Target, a bacterial CoA-binding protein: MNDACDISQRPEKPEGNPSPEEIRGILENCRTVAVVGLSNKPNRDSYRVALYLADHGYKVIPVNPALEEKGWEGIKAYNTIAQVPGEVDIIDLFRRADSIGELAADILAKKPRVVWLQLGIVNNPVAAILRKAGITVVQDKCIKIEHNALIGG

Starting minibinder: SEEEQADTVLRLIRQMRMLMKGYRATARKLARMKENGEAARKAKALLEMFMEYFKEYLPVYERKKREYREAGYTGIEGEIEELDAEVEEFLQ

Folding the sequences together gives this model.
């Protein structure tokens, strides 16, 4: 067995995630989800997740400059979190882990109940900052997988 | 082991970079805001939080870097040197 593996490739461990019961409560009580980084390509995880959410009763608000005037599935898209009108329950992030802090000011101004970092995305320092402001932060989980497991279908 | 110590140092490097990136992005937004508004006050508070968390990580990084070097390990020296230069510039 080769123990001299690549030492630069160890993933971050998410800290402070809510329990499965708390996540179930989030999914049951939240309705409006701003999906940041939503791709217009159907084979991308962000597209599949957004479609799943729309199919399961959530109001999806696409946030990605790349969507431009076309929007997503007939839904108006916005370039930034700041431009999203009204209240948002969940900000669902498909962004590189090291870029999450760039969104912190806009997130804090929007005051969502939950910030959700998708599977593979962990930023413990920024999660701590957002939590200190009263925001629930879920890291390194796919919201579609959690919904299917905890809510069903 | 060298792998465990390198992993610890590399994780701290990534966390400090995340904080520095958040700080710099927030500072750029603040520069475009109306002075003394609610948004500017909140951005300033956020800048303070980024710096506070960075300053909590820095001494831990310095200790773990020292332990790594004292053990004679060199596999991530390039990453250490790059981060150290970034920190020096950031704190100017």
């Amino acid at each position: 067995m080769n123990d001299a593996c690549d030492i630069s490739q160890r993933p971050e461990k998410p800290e402070g995630n809510p329990s499965p019961e708390e996540i179930r409560g989030i999914l049951e009580n939240c309705r409006t989800v701003a999906v940041v980084g939503l791709s217009n390509k159907p084979n991308r995880d962000s597209y599949r997740v957004a479609l799943y959410l729309a199919d399961h009763g959530y109001k999806v608000i696409p946030v990605n400059p790349a969507l431009e005037e076309k929007g997503w599935e007939g839904i108006k898209a916005y370039n930034t979190i700041a431009q999203v009108p009204g209240e948002v329950d969940i900000i669902d992030l498909f962004r590189r882990a090291d870029s999450i802090g760039e969104l912190a000011a806009d997130i804090l101004a929007k005051k969502p109940r939950v910030v959700w970092l998708q599977l593979g995305i962990v930023n413990n320092p920024v999660a701590a900052i957002l939590r200190k402001a009263g925001i629930t932060v879920v890291q390194d989980k796919c919201i579609k997988i959690e919904h299917n497991a905890l809510i069903g279908g | 082991s060298e792998e465990e110590q390198a992993d610890t140092v590399l994780r701290l490097i990534r966390q400090m970079r995340m904080l520095m990136k958040g700080y710099r992005a927030t500072a750029r937004k603040l520069a475009r805001m109306k002075e003394n508004g609610e948004a500017a006050r909140k951005a300033k508070a956020l800048l303070e939080m980024f710096m506070e968390y960075f300053k909590e990580y820095l001494p831990v990084y310095e200790r773990k870097k020292r332990e790594y070097r004292e053990a004679g390990y060199t596999g991530i020296e390039g990453e250490i040197e790059e981060l150290d230069a970034e920190v020096e510039e950031f704190l100017q």

All structures and binding outcomes here were computed, with no measurements behind them.

## Candidate 1

The binder edits were Leu10 to Glu on helix 1, and Met49 to Glu and Tyr53 to Leu on helix 2. Leu10 had touched the target's Ile7 and Ser8, Met49 its Ile129 and Lys132, and Tyr53 its Ala128 and Ile129. Predicted binding was about the same, so the starting design remained the running best.

Glu49 kept its neighbours and added a salt bridge to Lys132, while Leu53 lay against the target's Pro125 and Ile129. Glu10 found no lasting partner, and binder Ala6 lost target Ile7. Gains and losses may have cancelled.

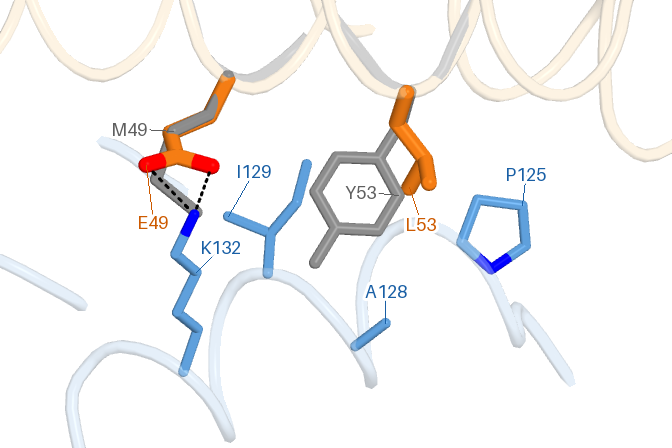
Tyr53 to Leu and Met49 to Glu near target Pro125, Ala128, Ile129 and Lys132, with old side chains gray, new ones orange and target residues blue. Each close-up shows one of several predicted models, with close polar atoms joined by dashes; the text follows the consensus of the predictions, so the two can differ.

## Candidate 2

Ala6 went to Lys, Leu19 to Trp and Met49 to Gln. The originals had rested on the target's Ile7, Pro125 and Ile129/Lys132, respectively. Predicted association was strongly disfavored relative to the running best.

No reliable binding arrangement emerged. Tryptophan may have been too bulky beside Pro125, though the other edits could have contributed.

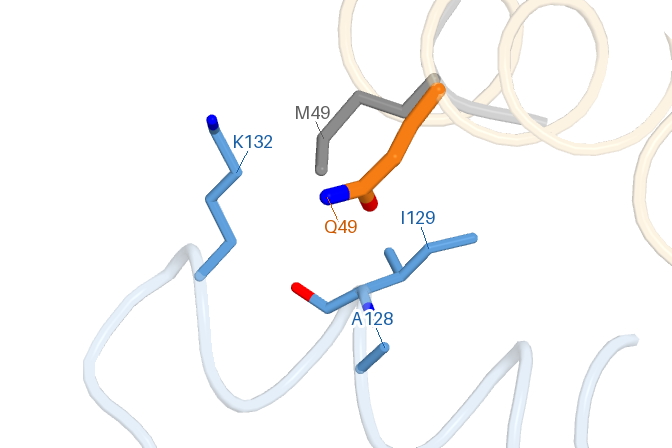
Met49 to Gln, overlaid on the earlier design's pose, near target Ile129 and Lys132.

## Candidate 3

Leu19 and Gly22, both on helix 1, became Tyr. Leu19 had contacted the target's Pro125, and Gly22 had grazed its Gly101 and Glu102. With these edits, the modelled complex weakened greatly.

The binder's placement was uncertain. Glycine lets helices approach closely, so aromatic rings here plausibly held the surfaces apart.

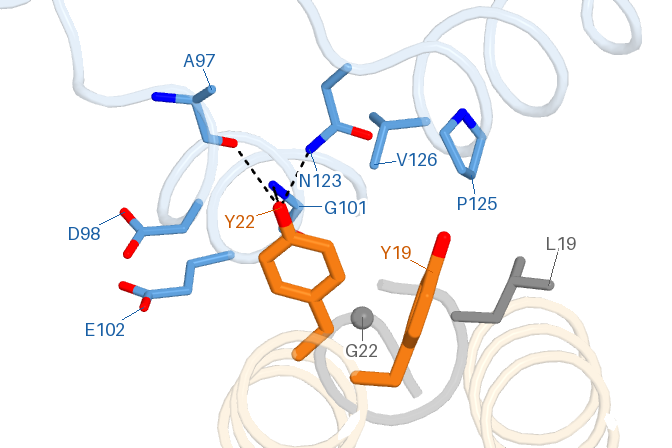
Gly22 to Tyr and Leu19 to Tyr near target Gly101, Glu102 and Pro125.

## Candidate 4

The edits were Ala6 to Glu, Phe50 to Tyr and Tyr57 to Trp, at positions touching the target's Ile7, Ile129 and Pro125, respectively. Predicted binding was much weaker.

There was no dependable pose to explain why. Each edit added bulk or polarity beside a nonpolar target residue, which may have been costly.

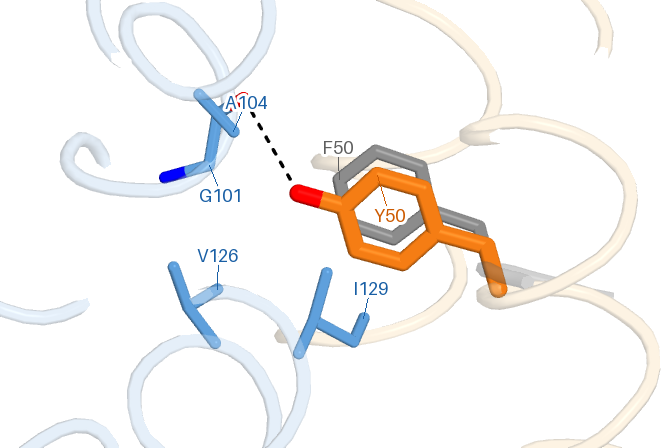
Phe50 to Tyr near target Gly101, Ala104, Val126 and Ile129.

## Candidate 5

Asp7 became His, Met18 became Phe and Leu46 became Tyr. Asp7 had met the target's Arg10, Met18 its Ala97, Asp98 and Asn123, and Leu46 its Ala104, Ala105 and Leu108. Computed association fell far behind the running best.

The complex could not be placed with confidence. Rigid rings may have fitted poorly where aliphatic side chains had followed the target's surface.

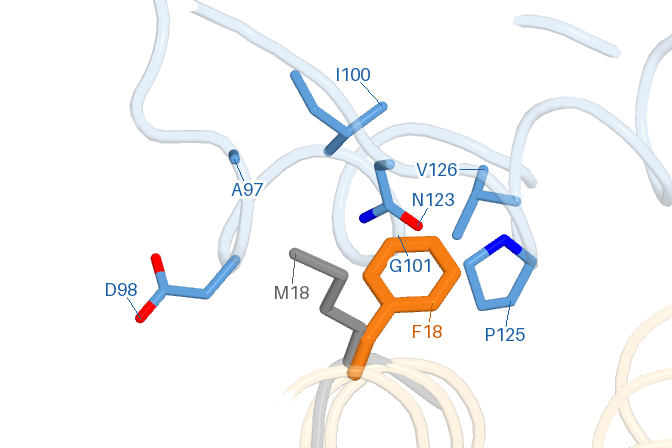
Met18 to Phe, superimposed on the earlier design's pose, near target Ala97, Asp98 and Asn123.

## Candidate 6

Lys29 went to Asn and Tyr57 to Trp. Lys29 had leaned on the target's Ala105 and formed a salt bridge with its Asp106, while Tyr57 had covered its Pro125. The predicted complex weakened sharply.

Asn29 only brushed target Glu102, and Trp57 held no consistent contact. Short, neutral asparagine could not replace the charge pair, but the lost proline contact may also have mattered.

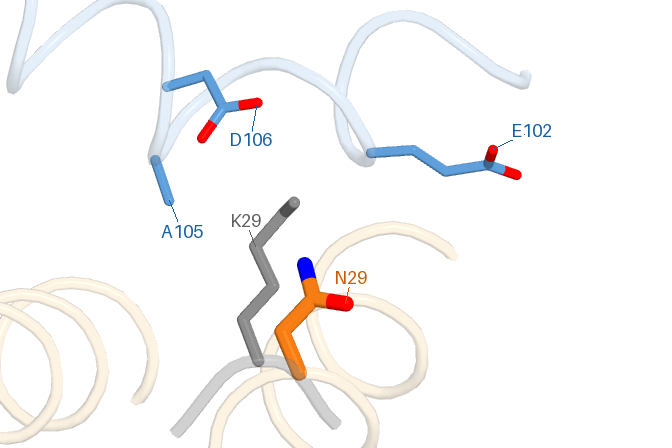
Lys29 to Asn near target Glu102, Ala105 and Asp106.

## Candidate 7

Helix 1 received Leu10 to Tyr, Arg14 to Gln and Ala25 to Gln. Leu10 had touched the target's Ile7 and Ser8, Arg14 had paired with its Glu12, and Ala25 had sat against its Glu102. Binding was predicted to be far weaker.

No trustworthy pose resulted. Removing the arginine's salt bridge was one possible cause, and crowding from the larger residues another.

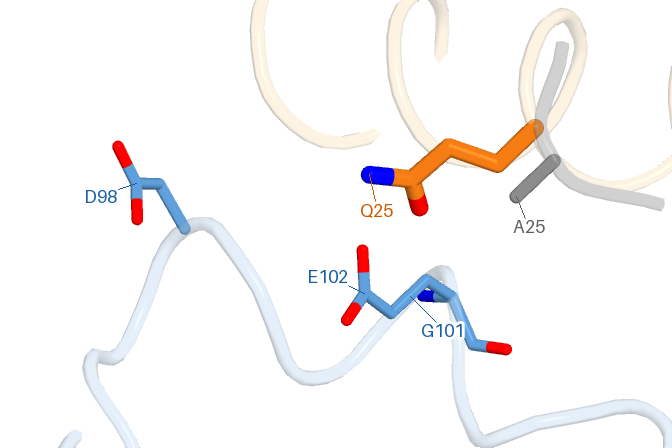
Ala25 to Gln near target Asp98, Gly101 and Glu102.

## Candidate 8

Glu4 became Ile, Arg11 became Gln and Ala43 became Leu. Arg11 had skimmed the target's Glu12, and the other two had no regular target partner. Predicted association was favored over the running best, and all three edits were carried forward.

Ile4 stayed off the target, while Gln11 just reached its Pro11 and Leu43 its Ala105. These faint contacts did not explain the gain.

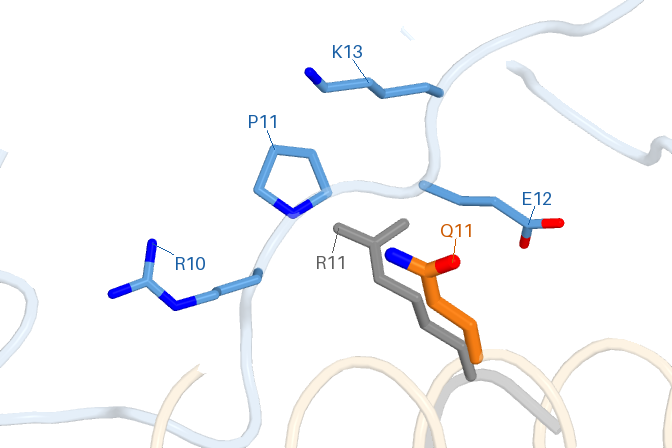
Arg11 to Gln near target Pro11 and Glu12.

## Candidate 9

The edits were Ala6 to Trp, Leu10 to Gln and Phe50 to Tyr. In the new running best, Ala6 had contacted the target's Ile7, Leu10 had grazed its Ile7 and Ser8, and Phe50 had rested on its Ala104 and Ile129. The modelled complex weakened.

Trp6 and Gln10 both met Ile7. Tyr50 kept Ile129 and hydrogen-bonded to the backbone of target Gly101, but lost Ala104. The new bond may not have repaid the cost of burying a hydroxyl, although this edit was not isolated.

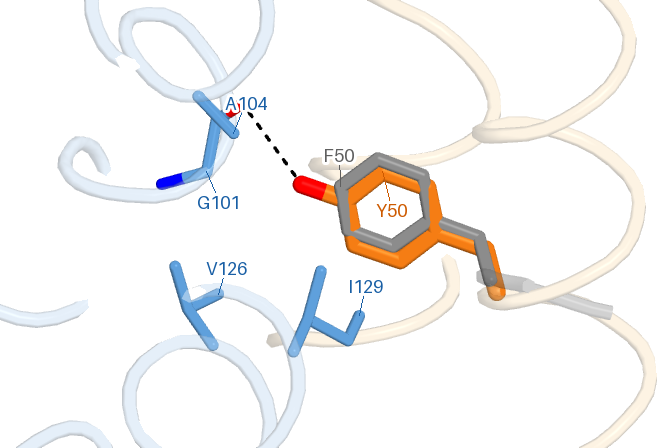
Phe50 to Tyr beside target Gly101, Ala104 and Ile129.

## Candidate 10

Asp7, next to the target's Arg10, became Tyr. Leu46, against its Ala104, Ala105 and Leu108, became Glu. Expected binding was much weaker.

The prediction gave no credible arrangement. A carboxylate on that hydrophobic patch was a likely liability, as was losing the acid near Arg10.

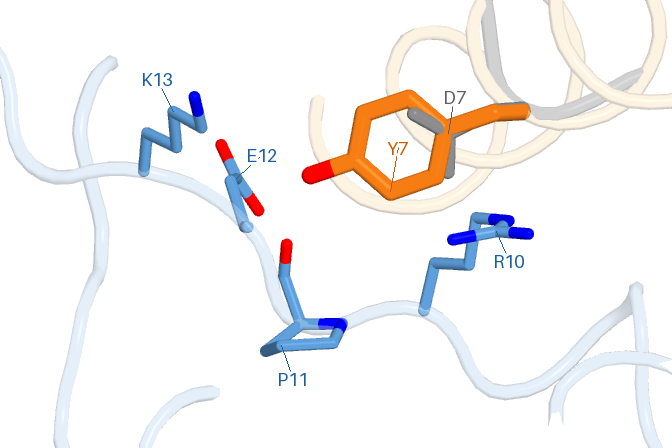
Asp7 to Tyr, overlaid on the earlier design's pose, near target Arg10 and Glu12.

## Candidate 11

Ala25 went to Arg and Leu46 to Phe. Ala25 had touched the target's Glu102, and Leu46 its Ala104, Ala105 and Leu108. Predicted association was disfavored relative to the running best.

Both kept those partners, though Arg25 formed no salt bridge. Binder Arg14 and Tyr53 gained hydrogen bonds to the target's backbone, while Lys29 lost target Ala105 and Met49 lost target Lys132. The larger side chains perhaps shifted the binder into a poorer fit.

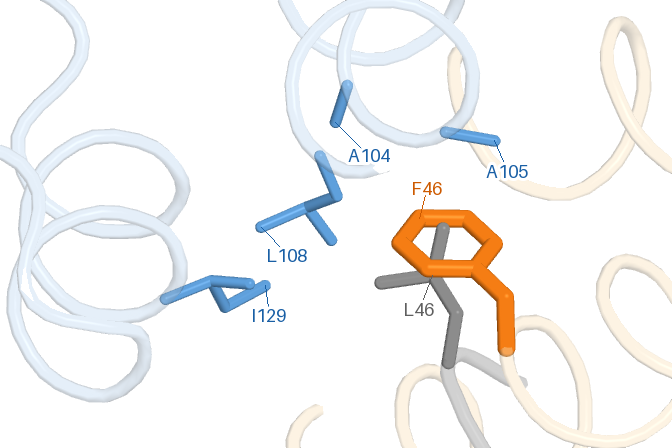
Leu46 to Phe near target Ala104, Ala105 and Leu108.

## Candidate 12

Ala6 became Leu and Phe50 became Ile. Ala6 had met the target's Ile7, and Phe50 its Ala104 and Ile129. The computed complex weakened substantially.

Leu6 retained Ile7, but Ile50 scarcely reached Ile129, and binder Met49 lost target Lys132. Isoleucine, though hydrophobic, was probably too short to replace the ring.

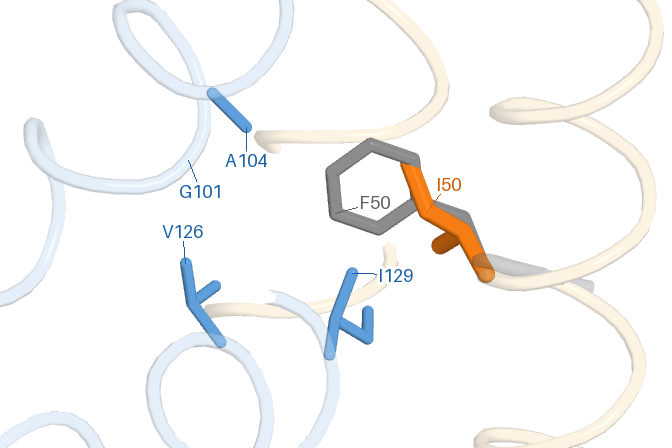
Phe50 to Ile near target Ala104 and Ile129.

## Candidate 13

Glu3 went to Asp and Leu10 to Ile. Glu3 had formed a salt bridge with the target's Arg10, and Leu10 had lightly touched its Ile7 and Ser8. Predicted binding was essentially unchanged, and neither edit was kept.

The shorter Asp3 lost the bridge. Ile10 settled against Ser8, whose backbone gained a hydrogen bond from binder Arg14. Either these changes compensated or the bridge had mattered little.

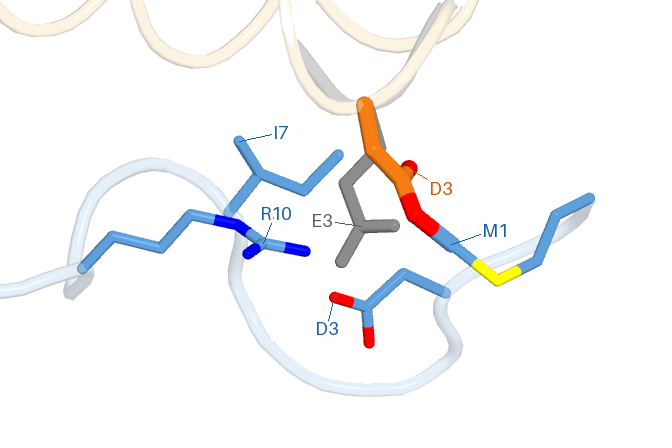
Glu3 to Asp near target Ile7 and Arg10.

## Candidate 14

The edits were Leu19 to Trp, Gly22 to Ala and Tyr57 to Phe. Leu19 had pressed on the target's Pro125, Tyr57 had brushed it, and Gly22 had skimmed target Gly101 and Glu102. Association was predicted to be heavily disfavored.

No convincing pose appeared. As in candidates 2 and 3, position 19 carried an aromatic ring, suggesting limited room, though it was never edited alone.

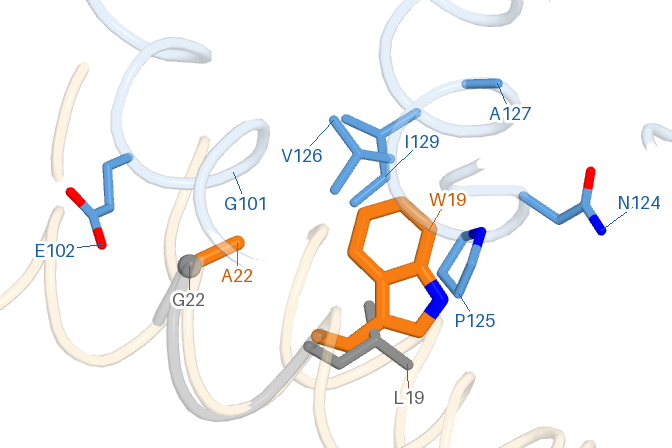
Leu19 to Trp and Gly22 to Ala, laid over the earlier design's pose, near target Gly101, Glu102 and Pro125.

## Candidate 15

Thr26 became His and Tyr53 became Met. Thr26 had lacked a persistent target contact, while Tyr53 had lain on the target's Ala128 and Ile129. The predicted complex strengthened, and both edits joined the running best.

His26 hydrogen-bonded to the backbone of target Gly101 and Glu102 and nestled against Glu102 and Ala105. Flexible Met53 kept the tyrosine's partners and added target Pro125, which binder Met18 now also reached. Binder Glu56 gained a salt bridge to target Lys132, while Met49 lost that lysine and Lys29 lost Ala105. Repulsion between binder Lys42 and target Lys111 also disappeared. Either edit could have driven the gain.

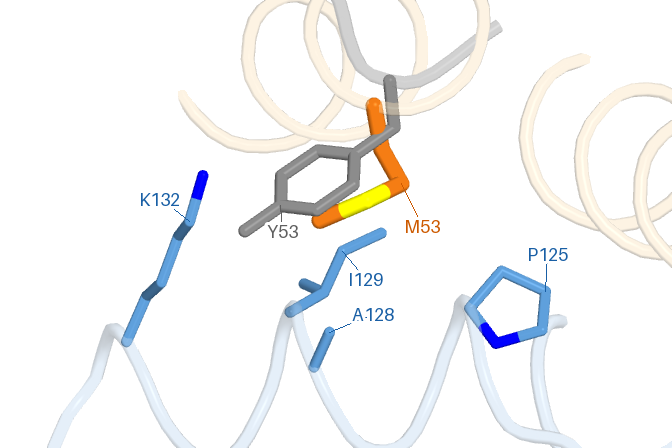
Tyr53 to Met near target Pro125, Ala128 and Ile129.

## Candidate 16

Gln15 went to Ser and Tyr57 to Arg. Both originals had packed against the target's Pro125. Predicted binding was far weaker.

Both replacements made only glancing contact with the proline, and the bridge from binder Glu56 to target Lys132 vanished. Serine probably lacked the reach, and arginine the broad ring, to cover Pro125.

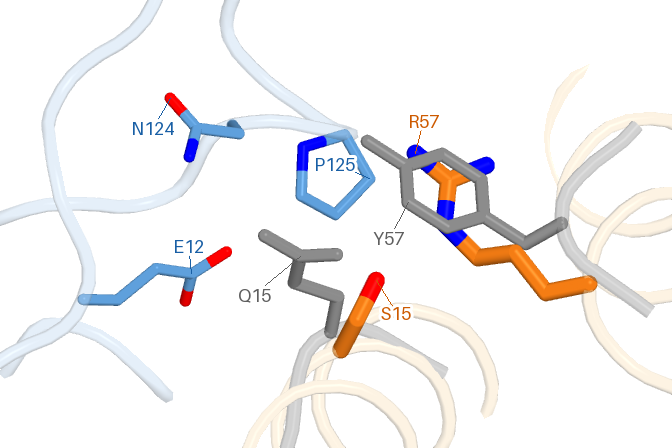
Gln15 to Ser and Tyr57 to Arg near target Asn124 and Pro125.

## What the predictions favored

Candidate 15 was the best overall, with a confidently modelled interface. It carried Glu4 to Ile, Arg11 to Gln, Thr26 to His, Ala43 to Leu and Tyr53 to Met.

Final sequence: SEEIQADTVLQLIRQMRMLMKGYRAHARKLARMKENGEAARKLKALLEMFMEMFKEYLPVYERKKREYREAGYTGIEGEIEELDAEVEEFLQ

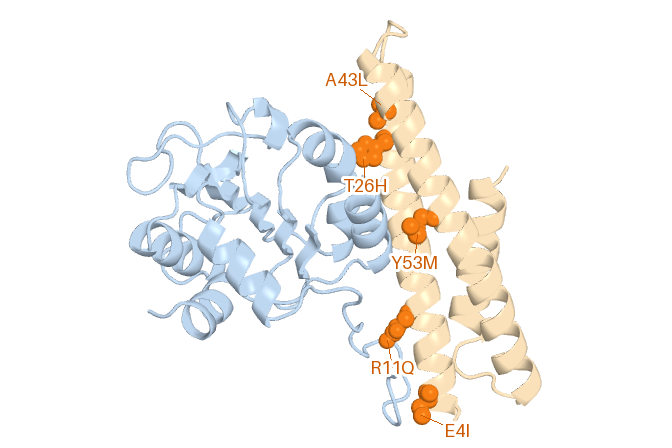
The final complex, with the target pale blue, the binder pale orange and side chains that differ from the start as orange spheres.

Since edits always came in groups, preferences at single positions remained inferences. The predictions favored a close-fitting, largely nonpolar centre. Binder Gln15, Met18, Leu19, Met53 and Tyr57 surrounded the target's Pro125, while Met49, Phe50 and Met53 covered its Ile129. Position 46 suited leucine against target Ala104, Ala105 and Leu108, and position 50 suited a plain phenyl ring. Small residues at 22 and 25 accompanied His26, which reached the target's backbone.

Around this centre, the favored design matched charges: binder Arg14 with target Glu12, Lys21 with Asp98, Lys29 with Asp106 and Glu56 with Lys132. Binder positions 3, 10 and 49 tolerated some change.

The predictions argued against aromatics at 18, 19 or 46, enlarging 22 or 25, placing an acid at 46, removing the positive charge at 14 or 29, and uncovering the target's Pro125 or Ile129.